Designing a nanobody against a glutaredoxin domain from Arcella intermedia

A tryptophan on a β-strand is the most distinctive residue of this site, where it keeps company with a methionine, several leucines and a scattering of lysines. The target is a glutaredoxin domain-containing protein from Arcella intermedia, possibly just one domain of it, and the binder is a nanobody. The structures and effects described here are computed predictions, plausible but untested by experiment.

Target sequence: MTSPDSFIQETLNAHPVVVFSKSWCGYCTRVKGLFTKIGVTYHDVDLEKVSNGSGIQQTLKKMTGQSTVPSVWIGKKFVGGCDDTHRLHSNGKLKELLQNAQVSSNL

Starting nanobody: QVQLQESGGGLVQPGGSLRLSCAASGSTFSLAQLGWYRQPPGKQREWVATIFSGGYTLYADSVKGRFAISRDNAKNTVYLQMNDLKPEDTAVYYCNAFVLGRDSWGQGTQVTVSS

Backbone model:
């Protein structure tokens, strides 16, 4: 059995860009749209489809202080939600973060 | 802007221990996500450990149980206690701080594990 801690660590180890999301969430769709627009490959974890999605979300809250979706992670770093990610994009810091995580982008 | 300075690297025999320190400048240290990364010879930089502002820790599988990350917010310092060192732990170790959207890196400290 994979604990929520182990699942999150394995996911972050396997994928440099991860979005924990829910399919009905408009902010989740918006941030995924941003990544697609700028040519970033991301791994989507749908918390309503994965085993123990609620436990994973609770663990993300323990880690970051935020329980909301989307939960955006780049290079093992918690970026924040949709607004946080777009703010980093608008001020050029998202490009820098992606480069430091060795992630290809159109930026 | 956060500036980071690593120290504590060196040459050590297999099975030995080292403690790395990373001193930070700036007032936002207590808010930072702090981490250690390493770059083995001829390889890409890889993640080692993270400690969040609230004290929650994560470790790469290869170091779990042997390494311990900690932070002292009063001293603006993050530590990496490395025990039971192995030749594959040989790398340049980098301190990292992510805070207020800023991704800051130290210059690195060499750790060599060799008999």
């Amino acid at each position: 059995m994979t604990s929520p801690d182990s699942f999150i660590q394995e996911t972050l180890n396997a994928h440099p860009v991860v979005v924990f999301s829910k399919s009905w969430c408009g902010y989740c769709t918006r941030v995924k749209g941003l990544f697609t627009k700028i040519g970033v490959t991301y791994h989507d974890v749908d918390l309503e489809k994965v085993s123990n999605g609620s436990g994973i979300q609770q663990t993300l809250k323990k880690m970051t202080g935020q329980s909301t979706v989307p939960s955006v992670w780049i290079g093992k770093k918690f970026v924040g939600g949709c607004d946080d990610t777009h703010r980093l994009h608008s001020n050029g810091k998202l490009k820098e973060l992606l480069q430091n995580a060795q992630v290809s982008s159109n930026l | 802007q956060v500036q980071l300075q690593e120290s504590g690297g060196g040459l050590v025999q297999p099975g030995g221990s080292l403690r790395l320190s990373c001193a930070a400048s700036g007032s936002t240290f207590s808010l930072a996500q702090l981490g250690w990364y390493r770059q083995p010879p001829g390889k890409q930089r890889e993640w080692v450990a993270t400690i969040f502002s609230g004290g929650y820790t994560l470790y790469a599988d290869s170091v779990k149980g042997r390494f311990a990350i900690s932070r002292d917010n009063a001293k603006n310092t993050v530590y990496l206690q490395m025990n039971d060192l192995k030749p594959e732990d040989t790398a340049v170790y980098y301190c990292n701080a992510f805070v207020l959207g800023r991704d800051s890196w130290g210059q690195g400290t060499q750790v060599t594990v060799s008999s």

Numbering runs sequentially along each chain and follows no antibody scheme. At the start, the binder's Gln33 in CDR1 meets target Phe78, its CDR2 lies against target Met63 and Trp73, and its CDR3 faces target Lys77 and Leu97. Framework residues add further contacts. Each step makes one or more replacements in the current lead, the best design so far, and is judged against it.

1. What comes of Y56I/Y59H/F98Y? This variant is expected to be a much weaker binder than the start. The binder's Tyr56 hydrogen-bonds to target Asp5 and rests on Asp5 and Met63, whereas isoleucine, with no hydroxyl, only packs against Lys62 and Met63. His59 lacks the old backbone hydrogen bond to target Gln9, while Tyr98 keeps the phenylalanine's contacts with target Lys77 and Leu97. The lost hydrogen bonds may be responsible, but no replacement is isolated.

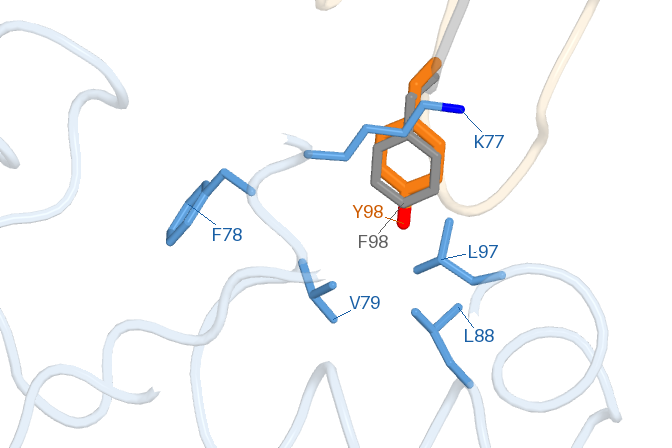
Close-up of F98Y, with the old side chain gray, the new one orange, and target residues including Lys77, Val79 and Leu97 blue. The close-ups each come from a single predicted structure, whose polar contacts are dashed; the description keeps to bonds found in a majority of the models.

2. How does G101V fare alone? Predicted affinity decreases. The binder's Gly101 only grazes target Leu88 and Lys93, and valine settles against Leu88. An added hydrophobic contact would normally help, so the contacts do not explain this result.

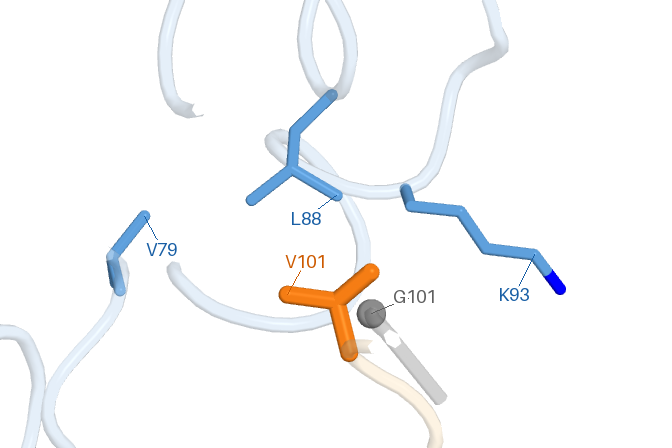
G101V beside target Val79, Leu88 and Lys93.

3. What does Y59L do? It is predicted to be harmless, with no real gain, so the starting design remains the current lead. Binder position 59 hydrogen-bonds to target Gln9 through its backbone, which leucine can do as well as tyrosine.

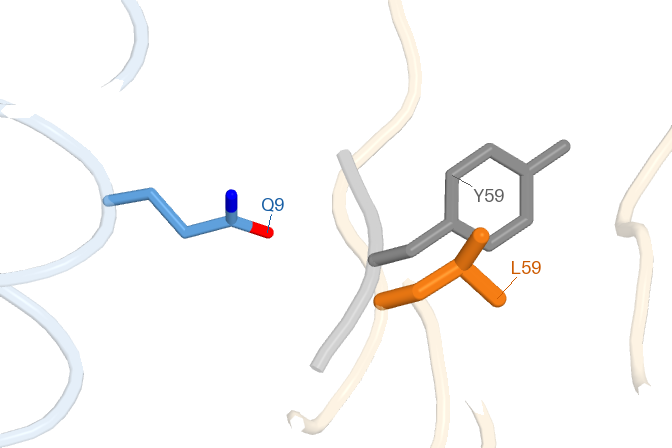
Y59L with target Gln9.

4. What happens with L58M/Y59L/G101V/R102Y? The set is predicted to be advantageous and becomes the current lead. The binder's flexible Met58 keeps the leucine's contact with target Met63 and also reaches Leu12, while Leu59 retains the backbone bond to target Gln9. In CDR3, Val101 lies against target Leu88 and Lys93. Arg102 placed a positive charge near that same lysine, and tyrosine packs against it instead. Since Y59L alone is neutral and G101V alone unfavorable, the gain plausibly involves Met58, the relief of charge repulsion, or the replacements acting together.

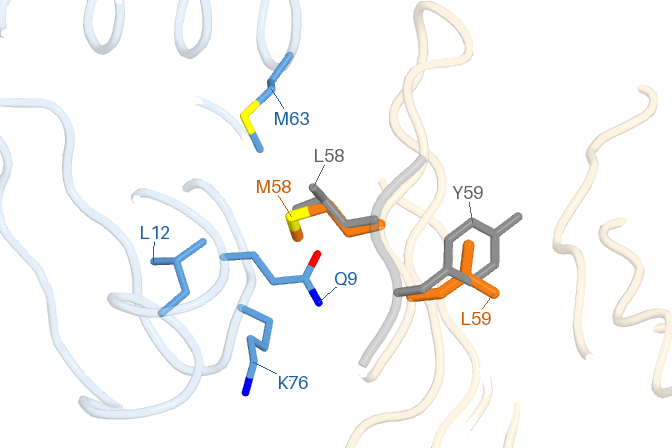
L58M and Y59L near target Gln9, Leu12, Met63 and Lys76.

5. Where does T50V/Y56H/F98Y take the design? Predicted affinity decreases sharply. Binder Val50 gives up the threonine's faint contact with target Lys76, His56 lacks the hydrogen bond to target Asp5, and Tyr98 no longer touches target Val79. Elsewhere, the binder's Tyr37 loses its bond to the backbone of target Gly75. As in step 1, positions 56 and 98 change together, so their effects cannot be separated.

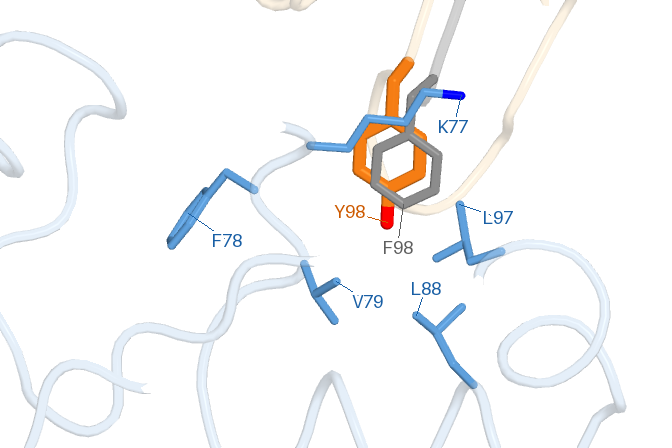
F98Y among target Lys77, Phe78, Val79, Leu88 and Leu97.

6. What is the effect of F52L/Y102F/D103T? The combination is predicted to be harmful. Binder Leu52 still meets target Met63 and Trp73, and Phe102 still meets target Lys93. The clearest difference is at binder position 103, where aspartate forms a salt bridge with target Lys77, hydrogen-bonds to Asn100 and rests on Leu97. Uncharged threonine only brushes this patch, making it the likeliest cause, though it is not tested alone.

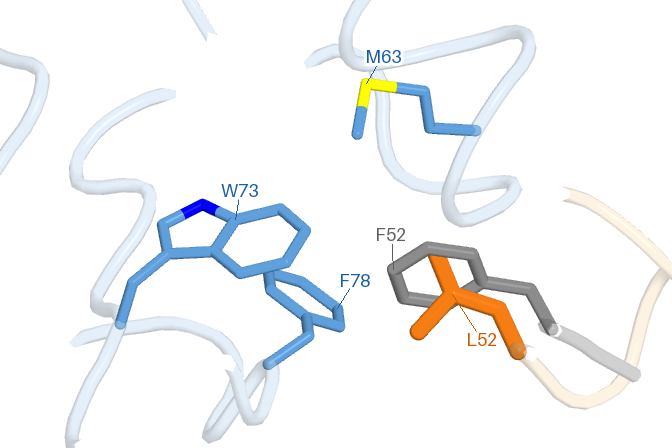
F52L next to target Met63, Trp73 and Phe78.

7. How does the design respond to Q33N/Y56A/L59Q/F98V? A far weaker binder is expected. No reliable binding arrangement emerges, so the new contacts are unknown. The binder's Gln33, Tyr56 and Phe98 normally touch target Phe78, Asp5 and Leu97 respectively, and shortening them all may leave too little to hold the nanobody in place.

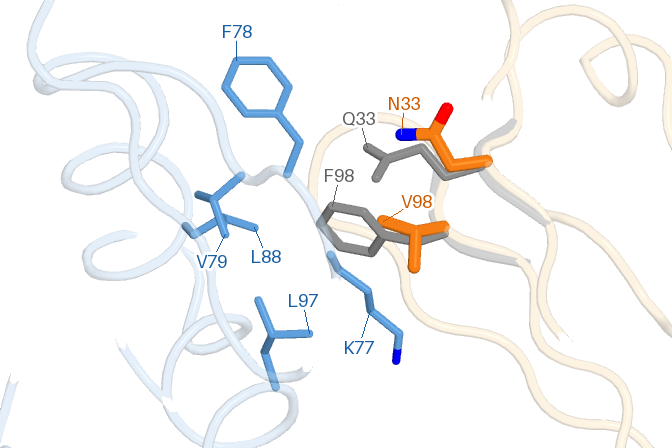
F98V and Q33N, laid onto the earlier design's pose, near target Lys77, Phe78 and Leu97.

8. What follows from T50K/Y56I/V101T? These replacements are predicted to be severely damaging. Binder Lys50 presses against target Lys76 and Lys77, bringing a positive charge to an already positive patch. Ile56 again cannot bond to target Asp5, and the more polar Thr101 leaves target Leu88 and only skims Lys93. Any of these could contribute.

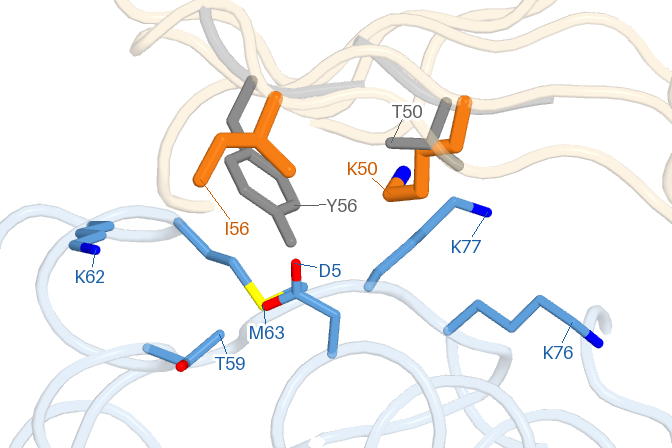
Y56I and T50K with target Asp5, Lys62, Met63, Lys76 and Lys77.

9. What about Y56E/L59N/F98L? Predicted affinity decreases steeply, and the placement of the nanobody is too uncertain for contacts to be read. The binder loses the rings that lay against target Met63 and Leu97, and gains an acid at the position facing target Asp5. This step alone cannot say which matters.

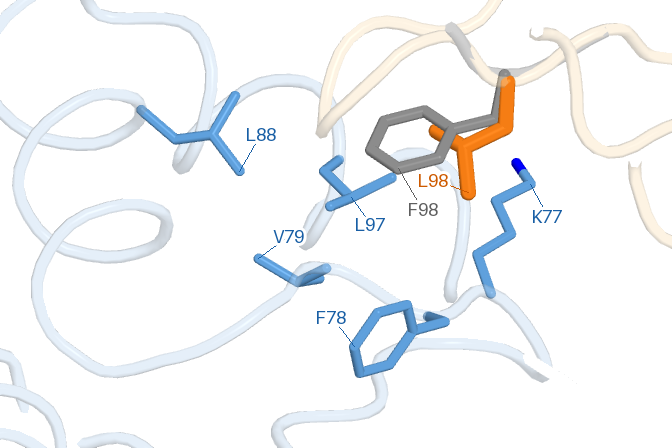
F98L, laid onto the earlier design's pose, with target Lys77, Val79 and Leu97.

10. What does F98A do by itself? It is predicted to be very harmful. The binder's Phe98 lies against target Lys77, Val79 and Leu97, but alanine reaches only Lys77. The nanobody shifts, and its Gln33 stops packing on target Phe78 while its Asp103 leaves target Leu97. A methyl group seems too small to fill this largely hydrophobic spot and steady the neighboring contacts.

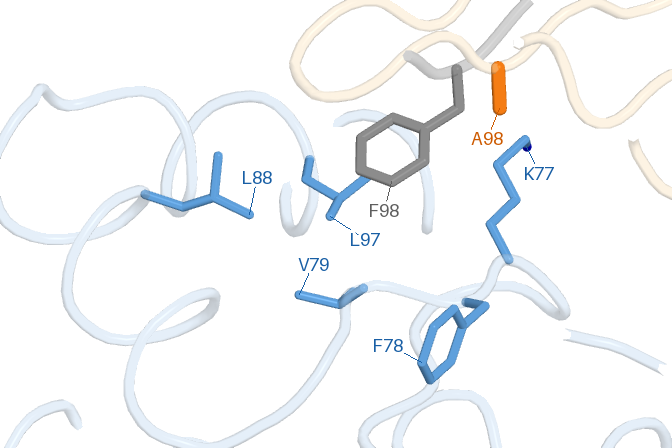
F98A facing target Lys77, Phe78, Val79, Leu88 and Leu97.

11. How does Q33G turn out? The variant is expected to be a much weaker binder. The binder's Gln33 both hydrogen-bonds to the backbone of target Phe78 and packs against that residue, while glycine makes no lasting contact. The bonds from binder Tyr37 to target Gly75 and from binder Tyr56 to target Asp5 also disappear, suggesting that the glutamine helps align the wider interface.

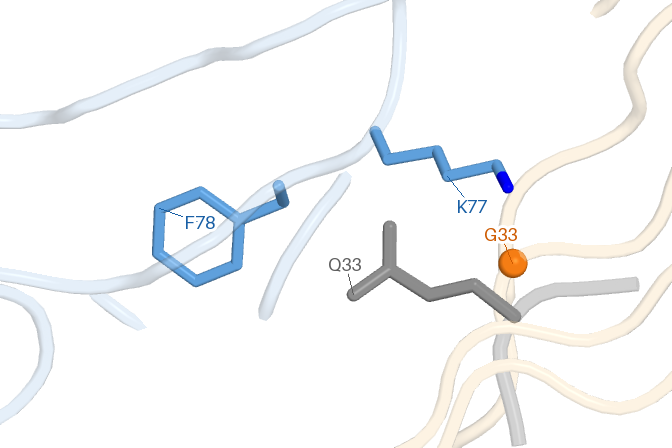
Q33G beside target Lys77 and Phe78.

12. What results from Y56R/F98L/Y102M? The trio is predicted to be highly damaging. Binder Arg56 forms a salt bridge with target Asp5, but also sits close to the like charge of Lys62. Leu98 keeps only target Lys77, and Met102 loses the tyrosine's hold on target Lys93. The new salt bridge is evidently not enough to offset the rest.

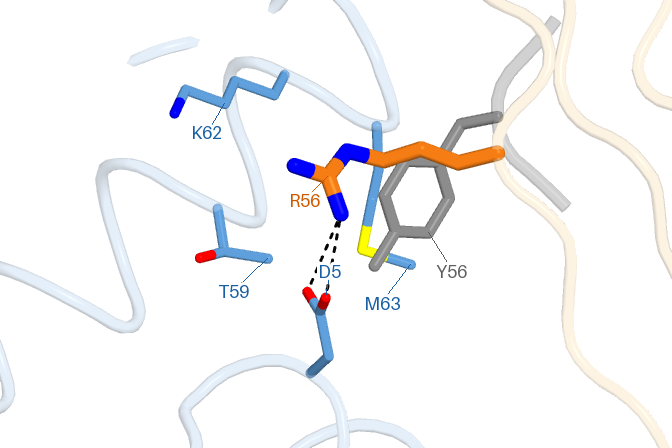
Y56R with target Asp5, Thr59, Lys62 and Met63.

13. What difference does L100G make? Predicted affinity increases, and this variant becomes the current lead. Leucine and glycine at binder position 100 both make only glancing contact with target Leu88, but the neighboring Val101 now also packs against target Arg87. Glycine's small size and backbone freedom may let CDR3 settle more comfortably.

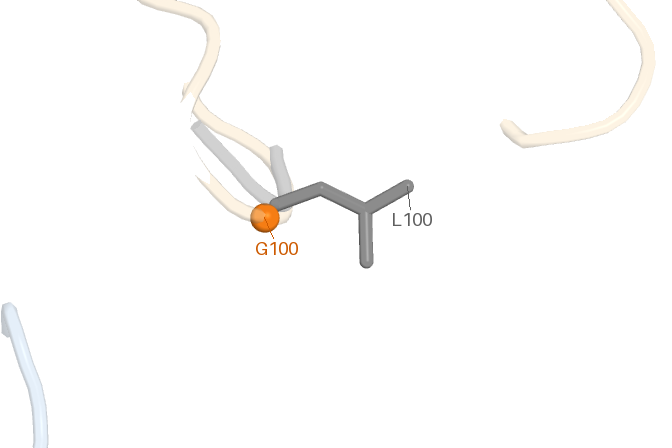
Close-up of L100G, with no target residue near enough to be drawn.

14. How does F52Y/M58A/Y102F/D103L compare? It is expected to be a far weaker binder. The binder's Tyr52 adds a hydrogen bond to the backbone of target Lys76, and Phe102 stays on target Lys93. However, Ala58 is too short to reach target Leu12 and Met63, and Leu103 touches target Lys77 and Asn100 without the aspartate's salt bridge or hydrogen bond. These losses probably outweigh the new bond.

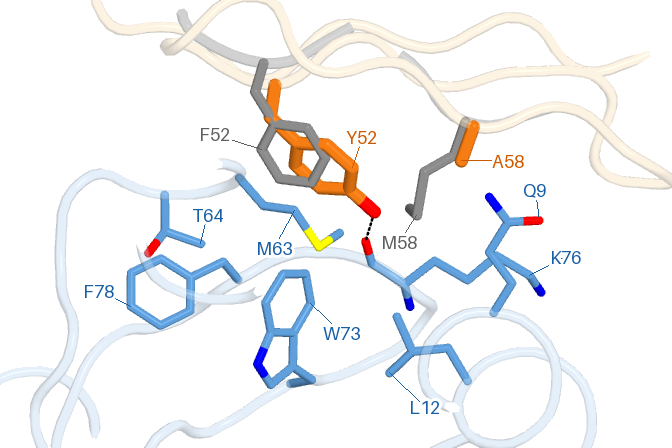
F52Y and M58A near target Leu12, Met63, Trp73 and Lys76.

15. What does Y56E do on its own? The replacement is predicted to be strongly damaging. Glutamate still packs against target Lys62 and Met63, but the hydrogen bond to Asp5 is gone, and an acid is a poor partner for aspartate. Isoleucine, histidine and arginine also appear here only in poorly faring variants. Tyrosine's pairing of a broad ring with an uncharged hydrogen-bond donor may be what suits this spot.

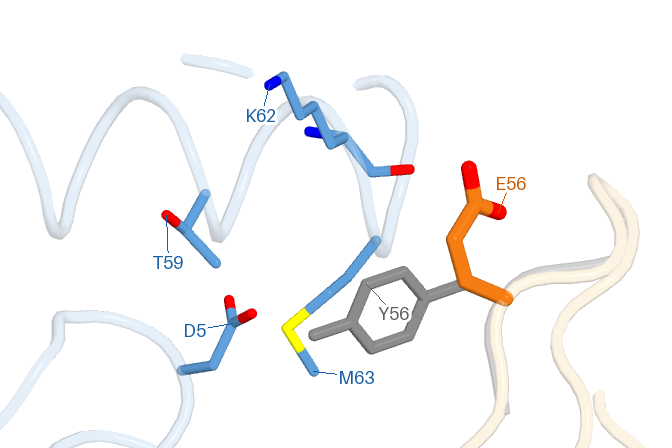
Y56E with target Asp5, Thr59, Lys62 and Met63.

16. And F98L on its own? It is predicted to be tolerated, leaving the current lead in place. Leucine keeps target Lys77 but loses Val79 and Leu97, while the binder's Gln33 and Tyr37 gain packing against that lysine. Alanine also touches only Lys77, so direct contacts do not explain the difference, but leucine may supply enough bulk to prevent a shift. This points toward the other replacements in steps 9 and 12, although those steps precede L100G.

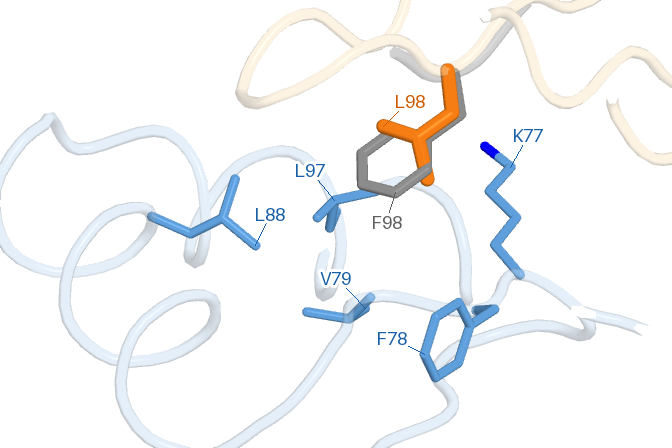
F98L among target Lys77, Phe78, Val79, Leu88 and Leu97.

17. What comes of G100T? Predicted affinity decreases. Threonine only brushes target Val79 and Leu88, while binder Val101 loses target Arg87 and Lys93, and binder Tyr102 also leaves Lys93. Glycine now outperforms both leucine and threonine, which supports the idea that this position acts through the shape of the loop.

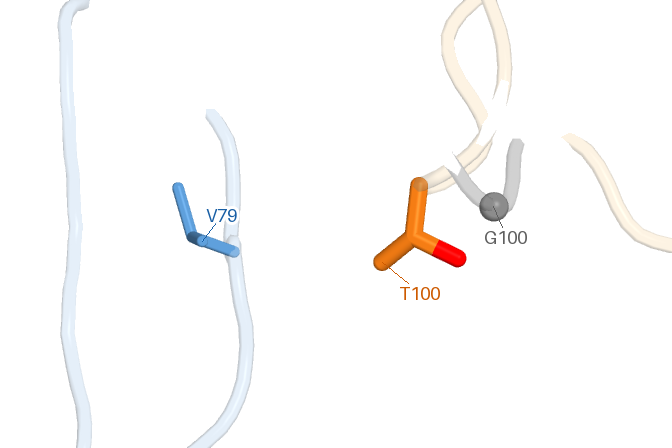
G100T near target Val79.

18. What is the outcome of L31R/F52L/G54N? This variant is expected to be a stronger binder and takes over as the current lead. The binder's Asn54 hydrogen-bonds to the backbone of target Lys62 and Met63, where glycine made no lasting contact. Leu52 keeps target Met63 but gives up Trp73, and position 31 has no stable partner before or after. Elsewhere, binder Asn96 gains a bond to target Lys77, while binder Leu59 loses its bond to target Gln9. Asn54 is the most plausible source of the gain, but it is not isolated.

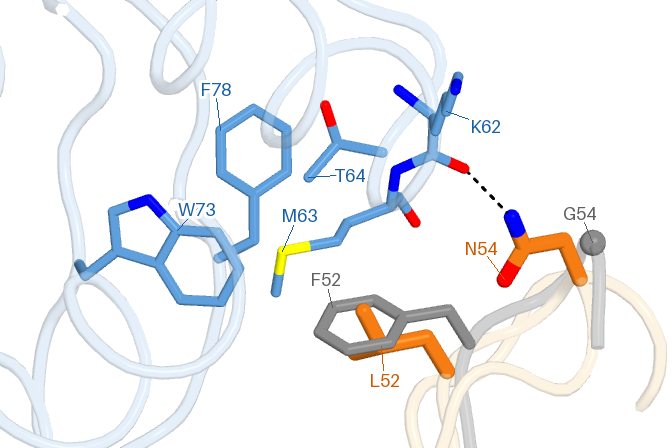
F52L and G54N beside target Lys62, Met63, Thr64 and Trp73.

19. What happens with L52S/N54G/L59Y/Y102D? The set is predicted to be very harmful. Binder Ser52 trades packing on target Met63 for a hydrogen bond to its backbone, Gly54 forfeits the asparagine's bonds, and Tyr59 only grazes target Gln9 and Asn13. Asp102 makes no lasting contact with target Lys93 despite its opposite charge. Lost packing and lost hydrogen bonds may both contribute.

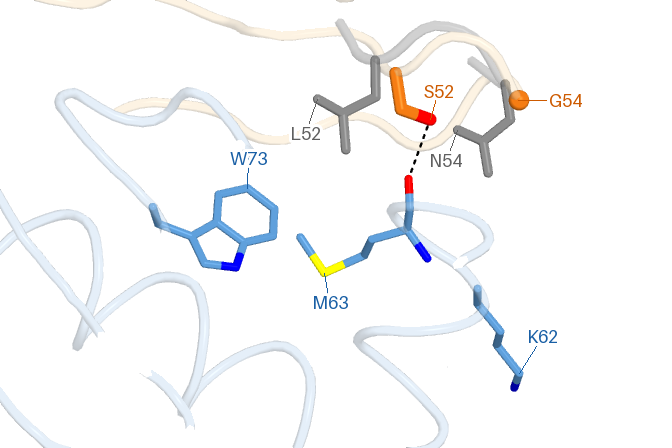
L52S and N54G with target Lys62, Met63 and Trp73.

The best design overall comes from step 18 and carries L31R/F52L/G54N/L58M/Y59L/L100G/G101V/R102Y. It is expected to be a much stronger binder than the start, and its interface is modelled with confidence.

Final nanobody: QVQLQESGGGLVQPGGSLRLSCAASGSTFSRAQLGWYRQPPGKQREWVATILSNGYTMLADSVKGRFAISRDNAKNTVYLQMNDLKPEDTAVYYCNAFVGVYDSWGQGTQVTVSS

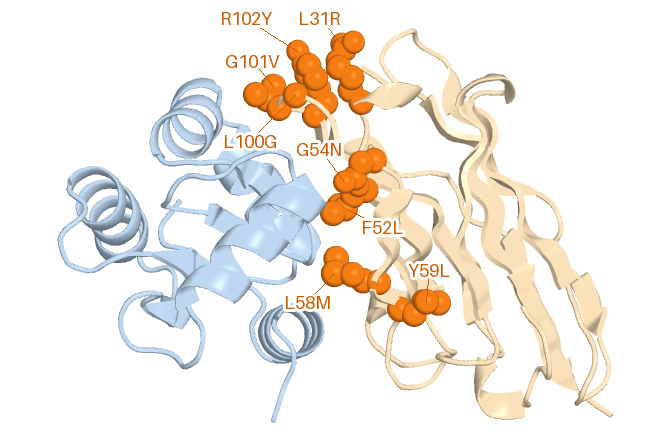
The whole final complex, with the target pale blue, the binder pale orange, and side chains that differ from the start shown as orange spheres.

What does this target want from a binder? Single replacements give the firmest guidance. The predictions favor glutamine at binder position 33 to engage target Phe78, and tyrosine at 56 to span target Asp5 and Met63. They also favor a sizeable hydrophobic side chain, phenylalanine or leucine, at binder position 98 beside target Lys77, and glycine at 100 in CDR3.

Combined replacements suggest, less firmly, a hydrophobic residue at binder position 52 against target Met63, asparagine at 54 for the backbone of target Lys62 and Met63, and methionine at 58 toward target Leu12. In CDR3 they favor keeping Asp103 for target Lys77 and Asn100, and placing Tyr102 against target Lys93. Binder Val101 belongs to the favored design but is unfavorable when introduced alone.

The predictions argue against stripping the side chains from binder positions 33 and 98, putting an acid at 56, or adding bulk at 100. More tentatively, they discourage positive charges facing the target's lysines, and giving up hydrophobic packing for a single new polar contact.